Target, adenylate kinase: MEGLGLILLGPPGSGKGTQAELFENRLGLKKISTGDILRDAIRKGTELGKLAKEHINRGELVPDDVVVALVEEALKKTSDGYILDGFPRTIEQAKRLDRILEKLGKKLDAAVLFAVPDEEIIKRLSARRVCPKCHAVYNMVTKPPKRDEICDICGTPLVMRDDDKPETVRRRIEVYRRDTEPLVDFYRNRGLLVEVKAVGDPEEVFNFIIGALKK

Starting nanobody, numbered sequentially along its chain: EVQLVESGGGVVQPGGSLRLSCAASGFDFEDSLMYWYRQAAGIERELIAYIFLDFVIYYVDSVKGRFTISRDNSENTMYLQMNSLRAEDTGLYYCARAPDLDNIFRPGREEYLHWGQGTLVTVSS

The two are predicted to dock like this:
Amino acid sequence: MEGLGLILLGPPGSGKGTQAELFENRLGLKKISTGDILRDAIRKGTELGKLAKEHINRGELVPDDVVVALVEEALKKTSDGYILDGFPRTIEQAKRLDRILEKLGKKLDAAVLFAVPDEEIIKRLSARRVCPKCHAVYNMVTKPPKRDEICDICGTPLVMRDDDKPETVRRRIEVYRRDTEPLVDFYRNRGLLVEVKAVGDPEEVFNFIIGALKK
Amino acid sequence: EVQLVESGGGVVQPGGSLRLSCAASGFDFEDSLMYWYRQAAGIERELIAYIFLDFVIYYVDSVKGRFTISRDNSENTMYLQMNSLRAEDTGLYYCARAPDLDNIFRPGREEYLHWGQGTLVTVSS
Repeated sequence: MEGLGLILLGPPGSGKGTQAELFENRLGLKKISTGDILRDAIRKGTELGKLAKEHINRGELVPDDVVVALVEEALKKTSDGYILDGFPRTIEQAKRLDRILEKLGKKLDAAVLFAVPDEEIIKRLSARRVCPKCHAVYNMVTKPPKRDEICDICGTPLVMRDDDKPETVRRRIEVYRRDTEPLVDFYRNRGLLVEVKAVGDPEEVFNFIIGALKK
Repeated sequence: EVQLVESGGGVVQPGGSLRLSCAASGFDFEDSLMYWYRQAAGIERELIAYIFLDFVIYYVDSVKGRFTISRDNSENTMYLQMNSLRAEDTGLYYCARAPDLDNIFRPGREEYLHWGQGTLVTVSS
């Protein structure tokens, strides 16, 4: 299992962040997040960071050439494997990644798709409640009020925000799946896709992924 | 959990000023891309400004020079100072947070943002 190259695919709330931490801690894989490398490049004022900053300051997208160059620089620094999170996001980026990995003599072992039933994602994301009077925020799972659906501060009944309603969350999931489907198919057709049911014990999910990679 | 709570809205006369706040929790605030949007009646939400780090800032032309976005990382709070307010500035003002920087890489992906509930600003004589 030395030197694994992984791509993580999955929506918010899918558990991929938890697994990324396990892979870093147990296998020493280096997590490469496009957000982190962009942020670091801008803070350090590197040539690529300055170019990215110019685009961001104009309300423009960071060009793919800049994003790809930042990812390539990050990959060059890895020696014990890597985890890509947030890249690629398009087939064009995936093809450019293939060229980078070939150039660097590195391999991609799997694209890991974290499959969570839509209803579980909806449950996880729609647990937020807010007090319409004093604006206190609660989470019915992780930070519940002392009395069910009642604000601890002012006693006002809590409400669910329109953006947190199951129908709205479901629509967000549908957009994510639509945007991601071509990329999933790209890696499936290459025999690189590992689909994991990301429910239950994180250790079991980790062991499943490891088992799938050994084949 | 991501939480965004706007405050500071109210009624103000044309030419007046308001300062909006967005209290944030449940994520690494300092390292996030944060936005202000507004929504007038019958219109889709429109971007006003965003801030990434303390020094990477963007304003749409209609508010540039009148509005100032800022953040206080010690209070996990983003601000929008609105000066020289006009009737067309009336609307519901939302803060939003990008869960990662992918929204900078893919245009028109507002459905990926985490949203606050909004605070109402009314500019009328």

All structures and effects on binding described here are computed predictions, not measurements.

In trial 1, the L53I variant is predicted to bind about as tightly as the starting design, which remains the baseline. Leucine and isoleucine at this CDR2 position both rest against target R39, I42 and R43, so the helical patch seems to accept either shape. Elsewhere, binder L101 leaves target G35 and binder D31 nears the like-charged target D36, at no evident net cost.

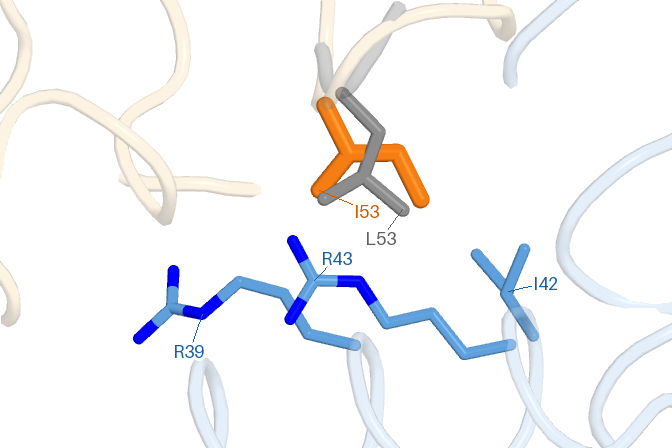
L53I beside target R39, I42 and R43, with the old side chain in gray, the new one in orange and target residues in blue. Here and below, any dashes link polar atoms that lie close in one sampled model; the text goes by what most predictions agree on, which may be fewer bonds.

Trial 2, L113V, gives a weaker predicted binder than the baseline and is not kept. Binder L113, in CDR3, only grazes target R172, and the valine variant cannot be placed reliably on the target. So slight a contact does not explain the loss.

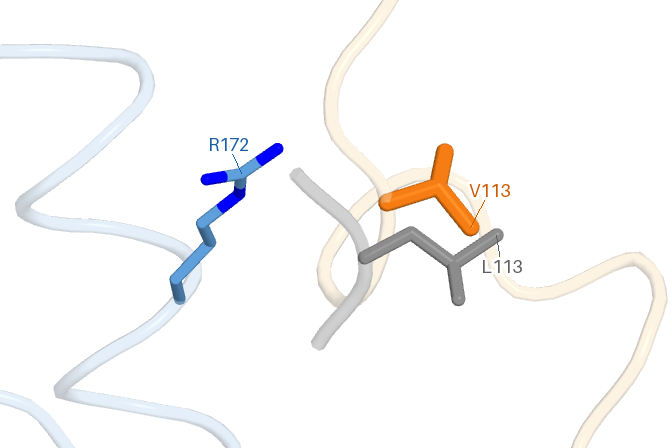
L113V beside target R172.

With D31Y in place in trial 3, predicted engagement of the target is far worse than with the baseline. Binder D31, in CDR1, forms a salt bridge with target R43 and meets target R39 through packing and a backbone hydrogen bond. The variant's binding geometry is uncertain, but tyrosine removes a negative charge that probably suits these arginines. D31 stays.

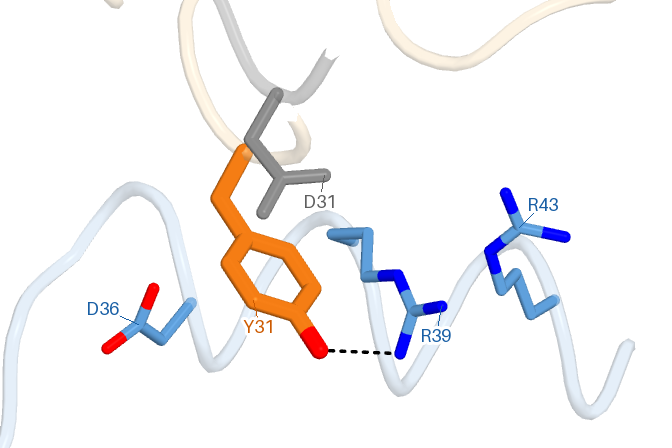
D31Y with target D36, R39 and R43.

In trial 4, R109Y appears neutral for modelled binding, and the baseline is unchanged. Binder R109, in CDR3, pairs with target D179, whereas tyrosine finds no lasting partner. New contacts along the loop may compensate: binder D102 lies against target T34, binder N103 hydrogen-bonds to target R89, and binder R106 forms a salt bridge with target D64.

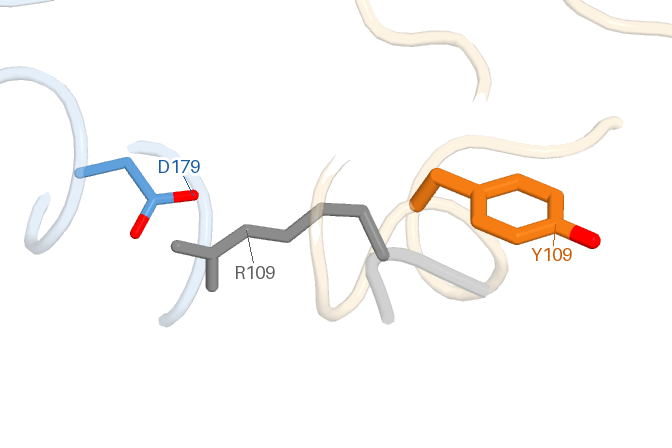
R109Y beside target D179.

The F55D change of trial 5 is predicted to help binding and enters the baseline. Phenylalanine at this CDR2 position lies against target I42 and K53, while aspartate forms a salt bridge with that lysine. Pairing with the lysine's charge is apparently worth more than covering it with a ring. Binder R106 also gains contact with target R89, and binder Y50 loses its hydrogen bond to the backbone of target G59.

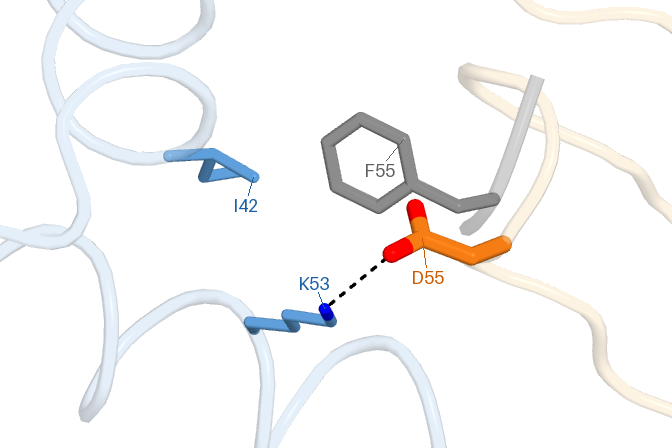
F55D with target I42 and K53.

In trial 6, the D55Y variant is expected to bind less tightly than the baseline, so D55 is retained. Tyrosine still touches target K53 but cannot form the salt bridge, and new contacts from binder L101 and D102 to target R39 and T34 do not make up the difference. Both aromatic residues rank below aspartate here, which supports a preference for negative charge.

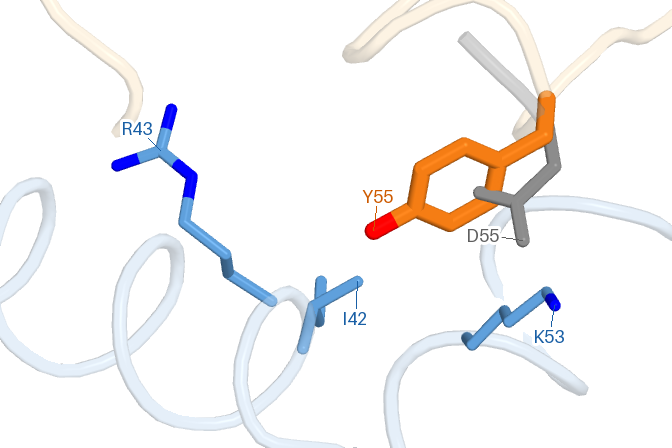
D55Y with target I42, R43 and K53.

Trial 7, Y58T, yields a far weaker predicted binder than the baseline and is set aside. Binder Y58, in CDR2, lies against target R58 and G59, where a helix gives way to a loop. No dependable placement emerges for the variant. Glycine leaves the target backbone accessible to a flat ring, and a short, branched threonine probably cannot cover the same surface.

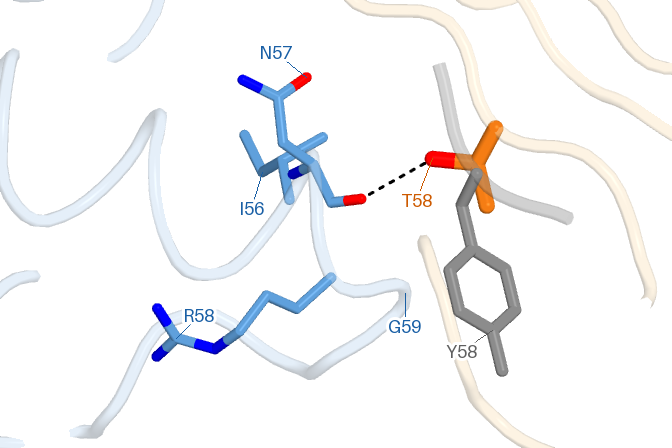
Y58T with target I56, N57, R58 and G59.

With Y58N in trial 8, the target is engaged less well in the model than by the baseline, and Y58 stays. Asparagine touches target N57 and hydrogen-bonds to its backbone, but this apparently does not replace the ring's packing against target R58 and G59. In CDR3, binder I104 and F105 also lose packing against target V62 and R89, respectively.

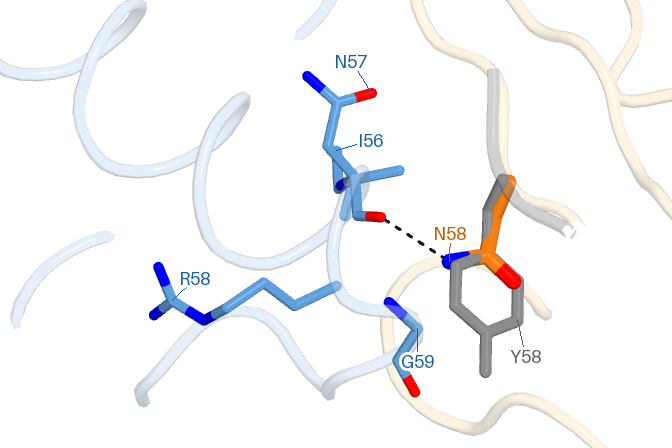
Y58N with target I56, N57, R58 and G59.

In trial 9, F52W appears to boost computed binding and is carried forward. Binder F52, in CDR2, contacts target R39 and I42; tryptophan keeps both and extends to target L38 and I56. The larger ring plausibly fills more of the hydrophobic surface formed by these helical residues, outweighing the loss of the backbone hydrogen bond between binder D31 and target R39.

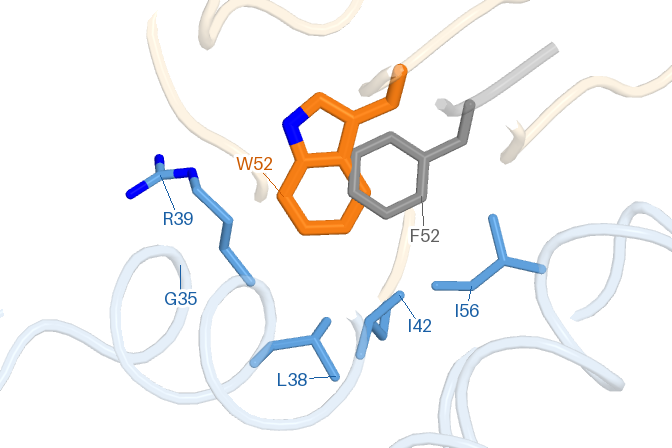
F52W with target G35, L38, R39, I42 and I56.

The Y58A change of trial 10 hurts predicted binding relative to the new baseline and is dropped. Alanine gives up the packing against target R58 and G59 and only brushes target I56, N57 and G59, again suggesting that the ring's coverage matters. Binder R109 also comes close to target R178, which may add some repulsion.

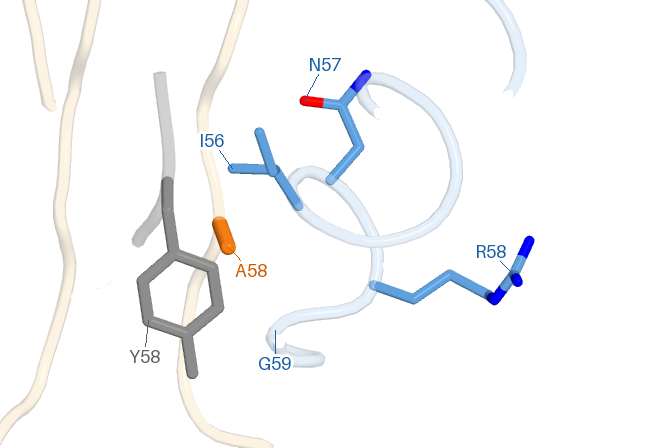
Y58A with target I56, N57, R58 and G59.

In trial 11, the W52Y variant is predicted to bind far less tightly than the baseline, which keeps W52. Where tryptophan sits against target L38, R39, I42 and I56, tyrosine makes only glancing contact with target R39 and R43. Size alone is an unlikely explanation, since phenylalanine does pack here. The tyrosine hydroxyl may be poorly accommodated on this largely nonpolar patch.

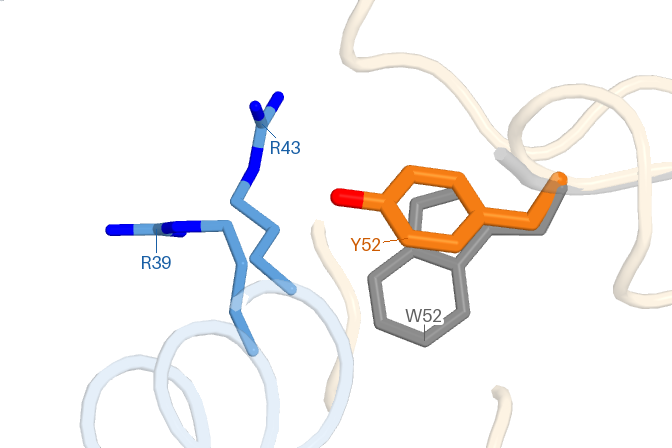
W52Y with target R39 and R43, the old binder laid onto the new pose.

Trial 12 repeats L53I and gives a predicted binder comparable to the baseline, so leucine remains. Both side chains again contact target R39, I42 and R43, now with tryptophan as their neighbor in CDR2. The framework contacts of binder Q3 with target V137 and of binder W115 with target D163 disappear without a clear penalty.

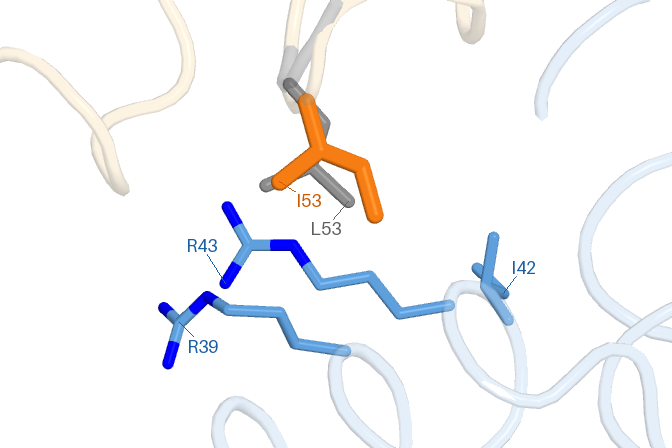
L53I with target R39, I42 and R43.

With I104L in place in trial 13, predicted engagement of the target improves, and the variant becomes the baseline. At this CDR3 position, leucine keeps the packing against target I56 and the backbone-to-backbone hydrogen bond with target V62, although it no longer packs against that valine.

The local contacts do not explain the gain, which may come from adjustments across the interface. Binder V56 reaches target I42, binder E111 settles against target R171, and binder Y112 trades packing against target Y176 for a hydrogen bond to the backbone of target R172. Binder Q3 and W115 lose their contacts with target V137 and D163.

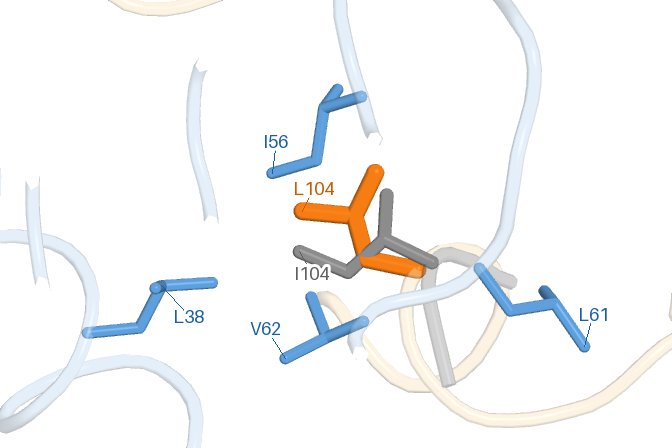
I104L with target L38, I56, L61 and V62.

In trial 14, R106F appears to compromise modelled binding and is not adopted. Binder R106, in CDR3, lies against the like-charged target R89 but also forms a salt bridge with target D179. Phenylalanine contacts target R89 and Q93, removing both the repulsion and the bridge, and the result suggests that the bridge matters more. Other shifts may contribute: binder F105 leaves target R89, and binder Y112 returns to target Y176 while losing its hydrogen bond to target R172.

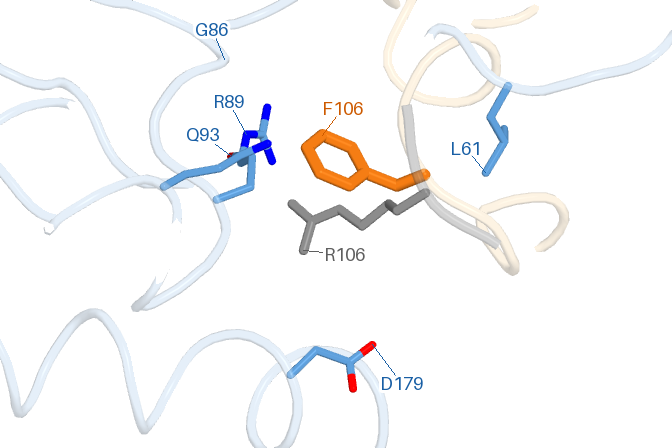
R106F with target L61, G86, R89, Q93 and D179.

The V56I change of trial 15 is neutral for predicted binding, and the baseline keeps valine. Either side chain at this CDR2 position touches target I42, K53 and I56, so the extra carbon seems to fit without finding a new partner. Binder D31 loses a salt bridge with target R39, with little overall effect.

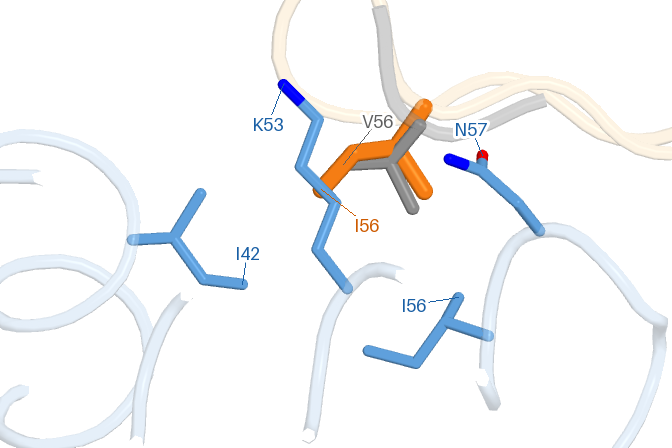
V56I with target I42, K53, I56 and N57.

In trial 16, the Y58E variant is expected to bind far less tightly than the baseline and is discarded. The nanobody adopts a different pose, in which glutamate packs and forms a salt bridge with target K53 instead of covering target R58 and G59. In the baseline, binder D55 already pairs with that lysine, so a second acid probably offers little in exchange for the ring.

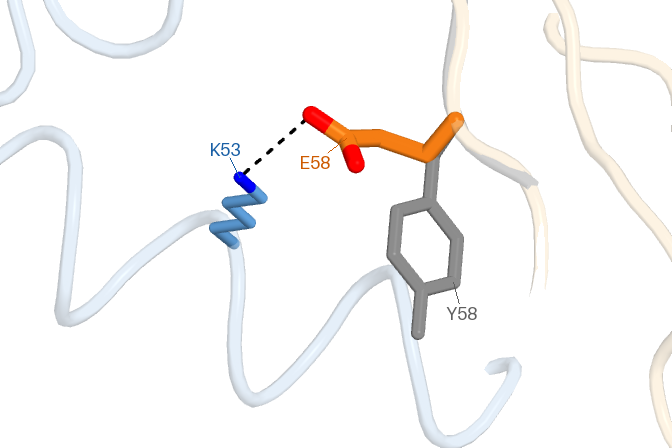
Y58E with target K53, the old binder laid onto the new pose.

Trial 17, P107F, produces a far weaker predicted binder than the baseline, and proline is retained. Both residues contact target L61, but with phenylalanine the nanobody shifts on the target. Binder V56 and E111 lose packing against target I42 and R171, and binder Y112 loses its hydrogen bond to the backbone of target R172. The compact, rigid proline may hold CDR3 in a shape that a bulky replacement disturbs.

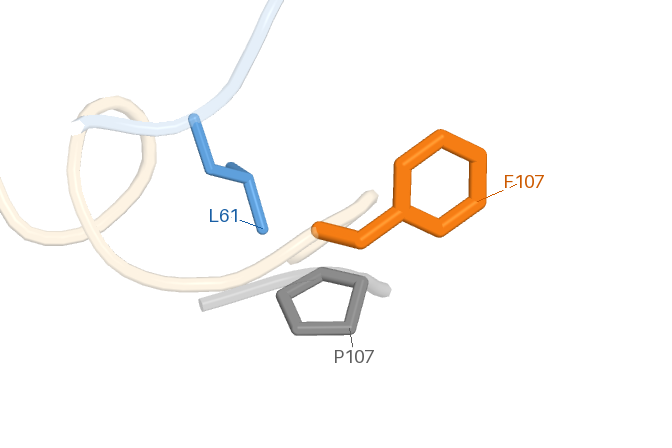
P107F beside target L61.

With E111R in trial 18, modelled engagement of the target is worse than with the baseline, and the change is not kept. Binder E111, in CDR3, lies against target R171 and V175, with a salt bridge to the former and a backbone hydrogen bond to target R172. Arginine only rests against target R172, probably because a positive charge is ill suited to this basic stretch of helix. Binder R45 gains a salt bridge with target D163 but nears target R161, while binder D31, V56 and Y112 lose contacts.

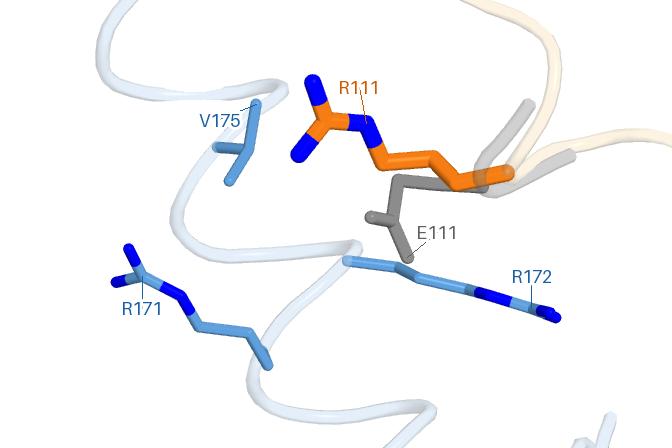
E111R with target R171, R172 and V175.

The best design overall carries F52W/F55D/I104L. It is predicted to bind far better than the starting nanobody, and its interface is modelled with confidence.

Final nanobody: EVQLVESGGGVVQPGGSLRLSCAASGFDFEDSLMYWYRQAAGIERELIAYIWLDDVIYYVDSVKGRFTISRDNSENTMYLQMNSLRAEDTGLYYCARAPDLDNLFRPGREEYLHWGQGTLVTVSS

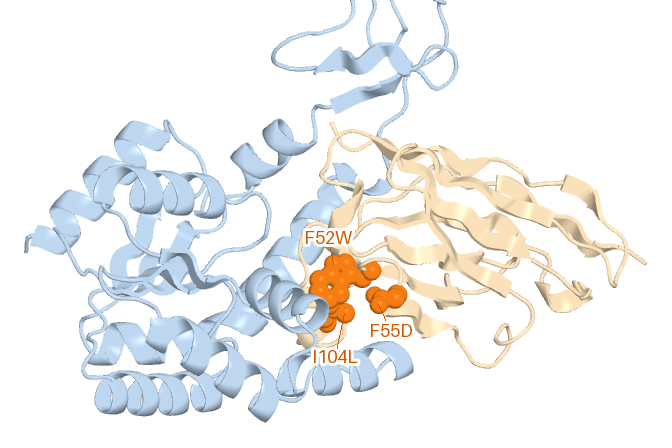
The whole final complex, with the target in pale blue, the binder in pale orange and the side chains that differ from the start as orange spheres.

Against this target, the predictions favor a binder that covers the hydrophobic surface around target L38, I42 and I56 and complements the charges nearby. Tryptophan is preferred at binder position 52 and leucine at 104, while binder F105, which is not varied, packs across target T34, L38, V62 and V67. Binder position 58 does best with tyrosine over target R58 and G59, and position 107 with proline against target L61. Binder positions 53 and 56 accept isoleucine without benefit.

Among the charged contacts, the predictions favor acidic side chains at binder positions 31, 55 and 111, facing target R39 and R43, K53, and R171, respectively. They also favor binder R106 paired with target D179, whereas the bridge from binder R109 appears replaceable. The changes to avoid are aromatic residues at binder positions 31, 55, 106 and 107, tyrosine at 52, small or acidic residues at 58, a charge reversal at 111 and, for reasons the contacts leave unclear, valine at 113.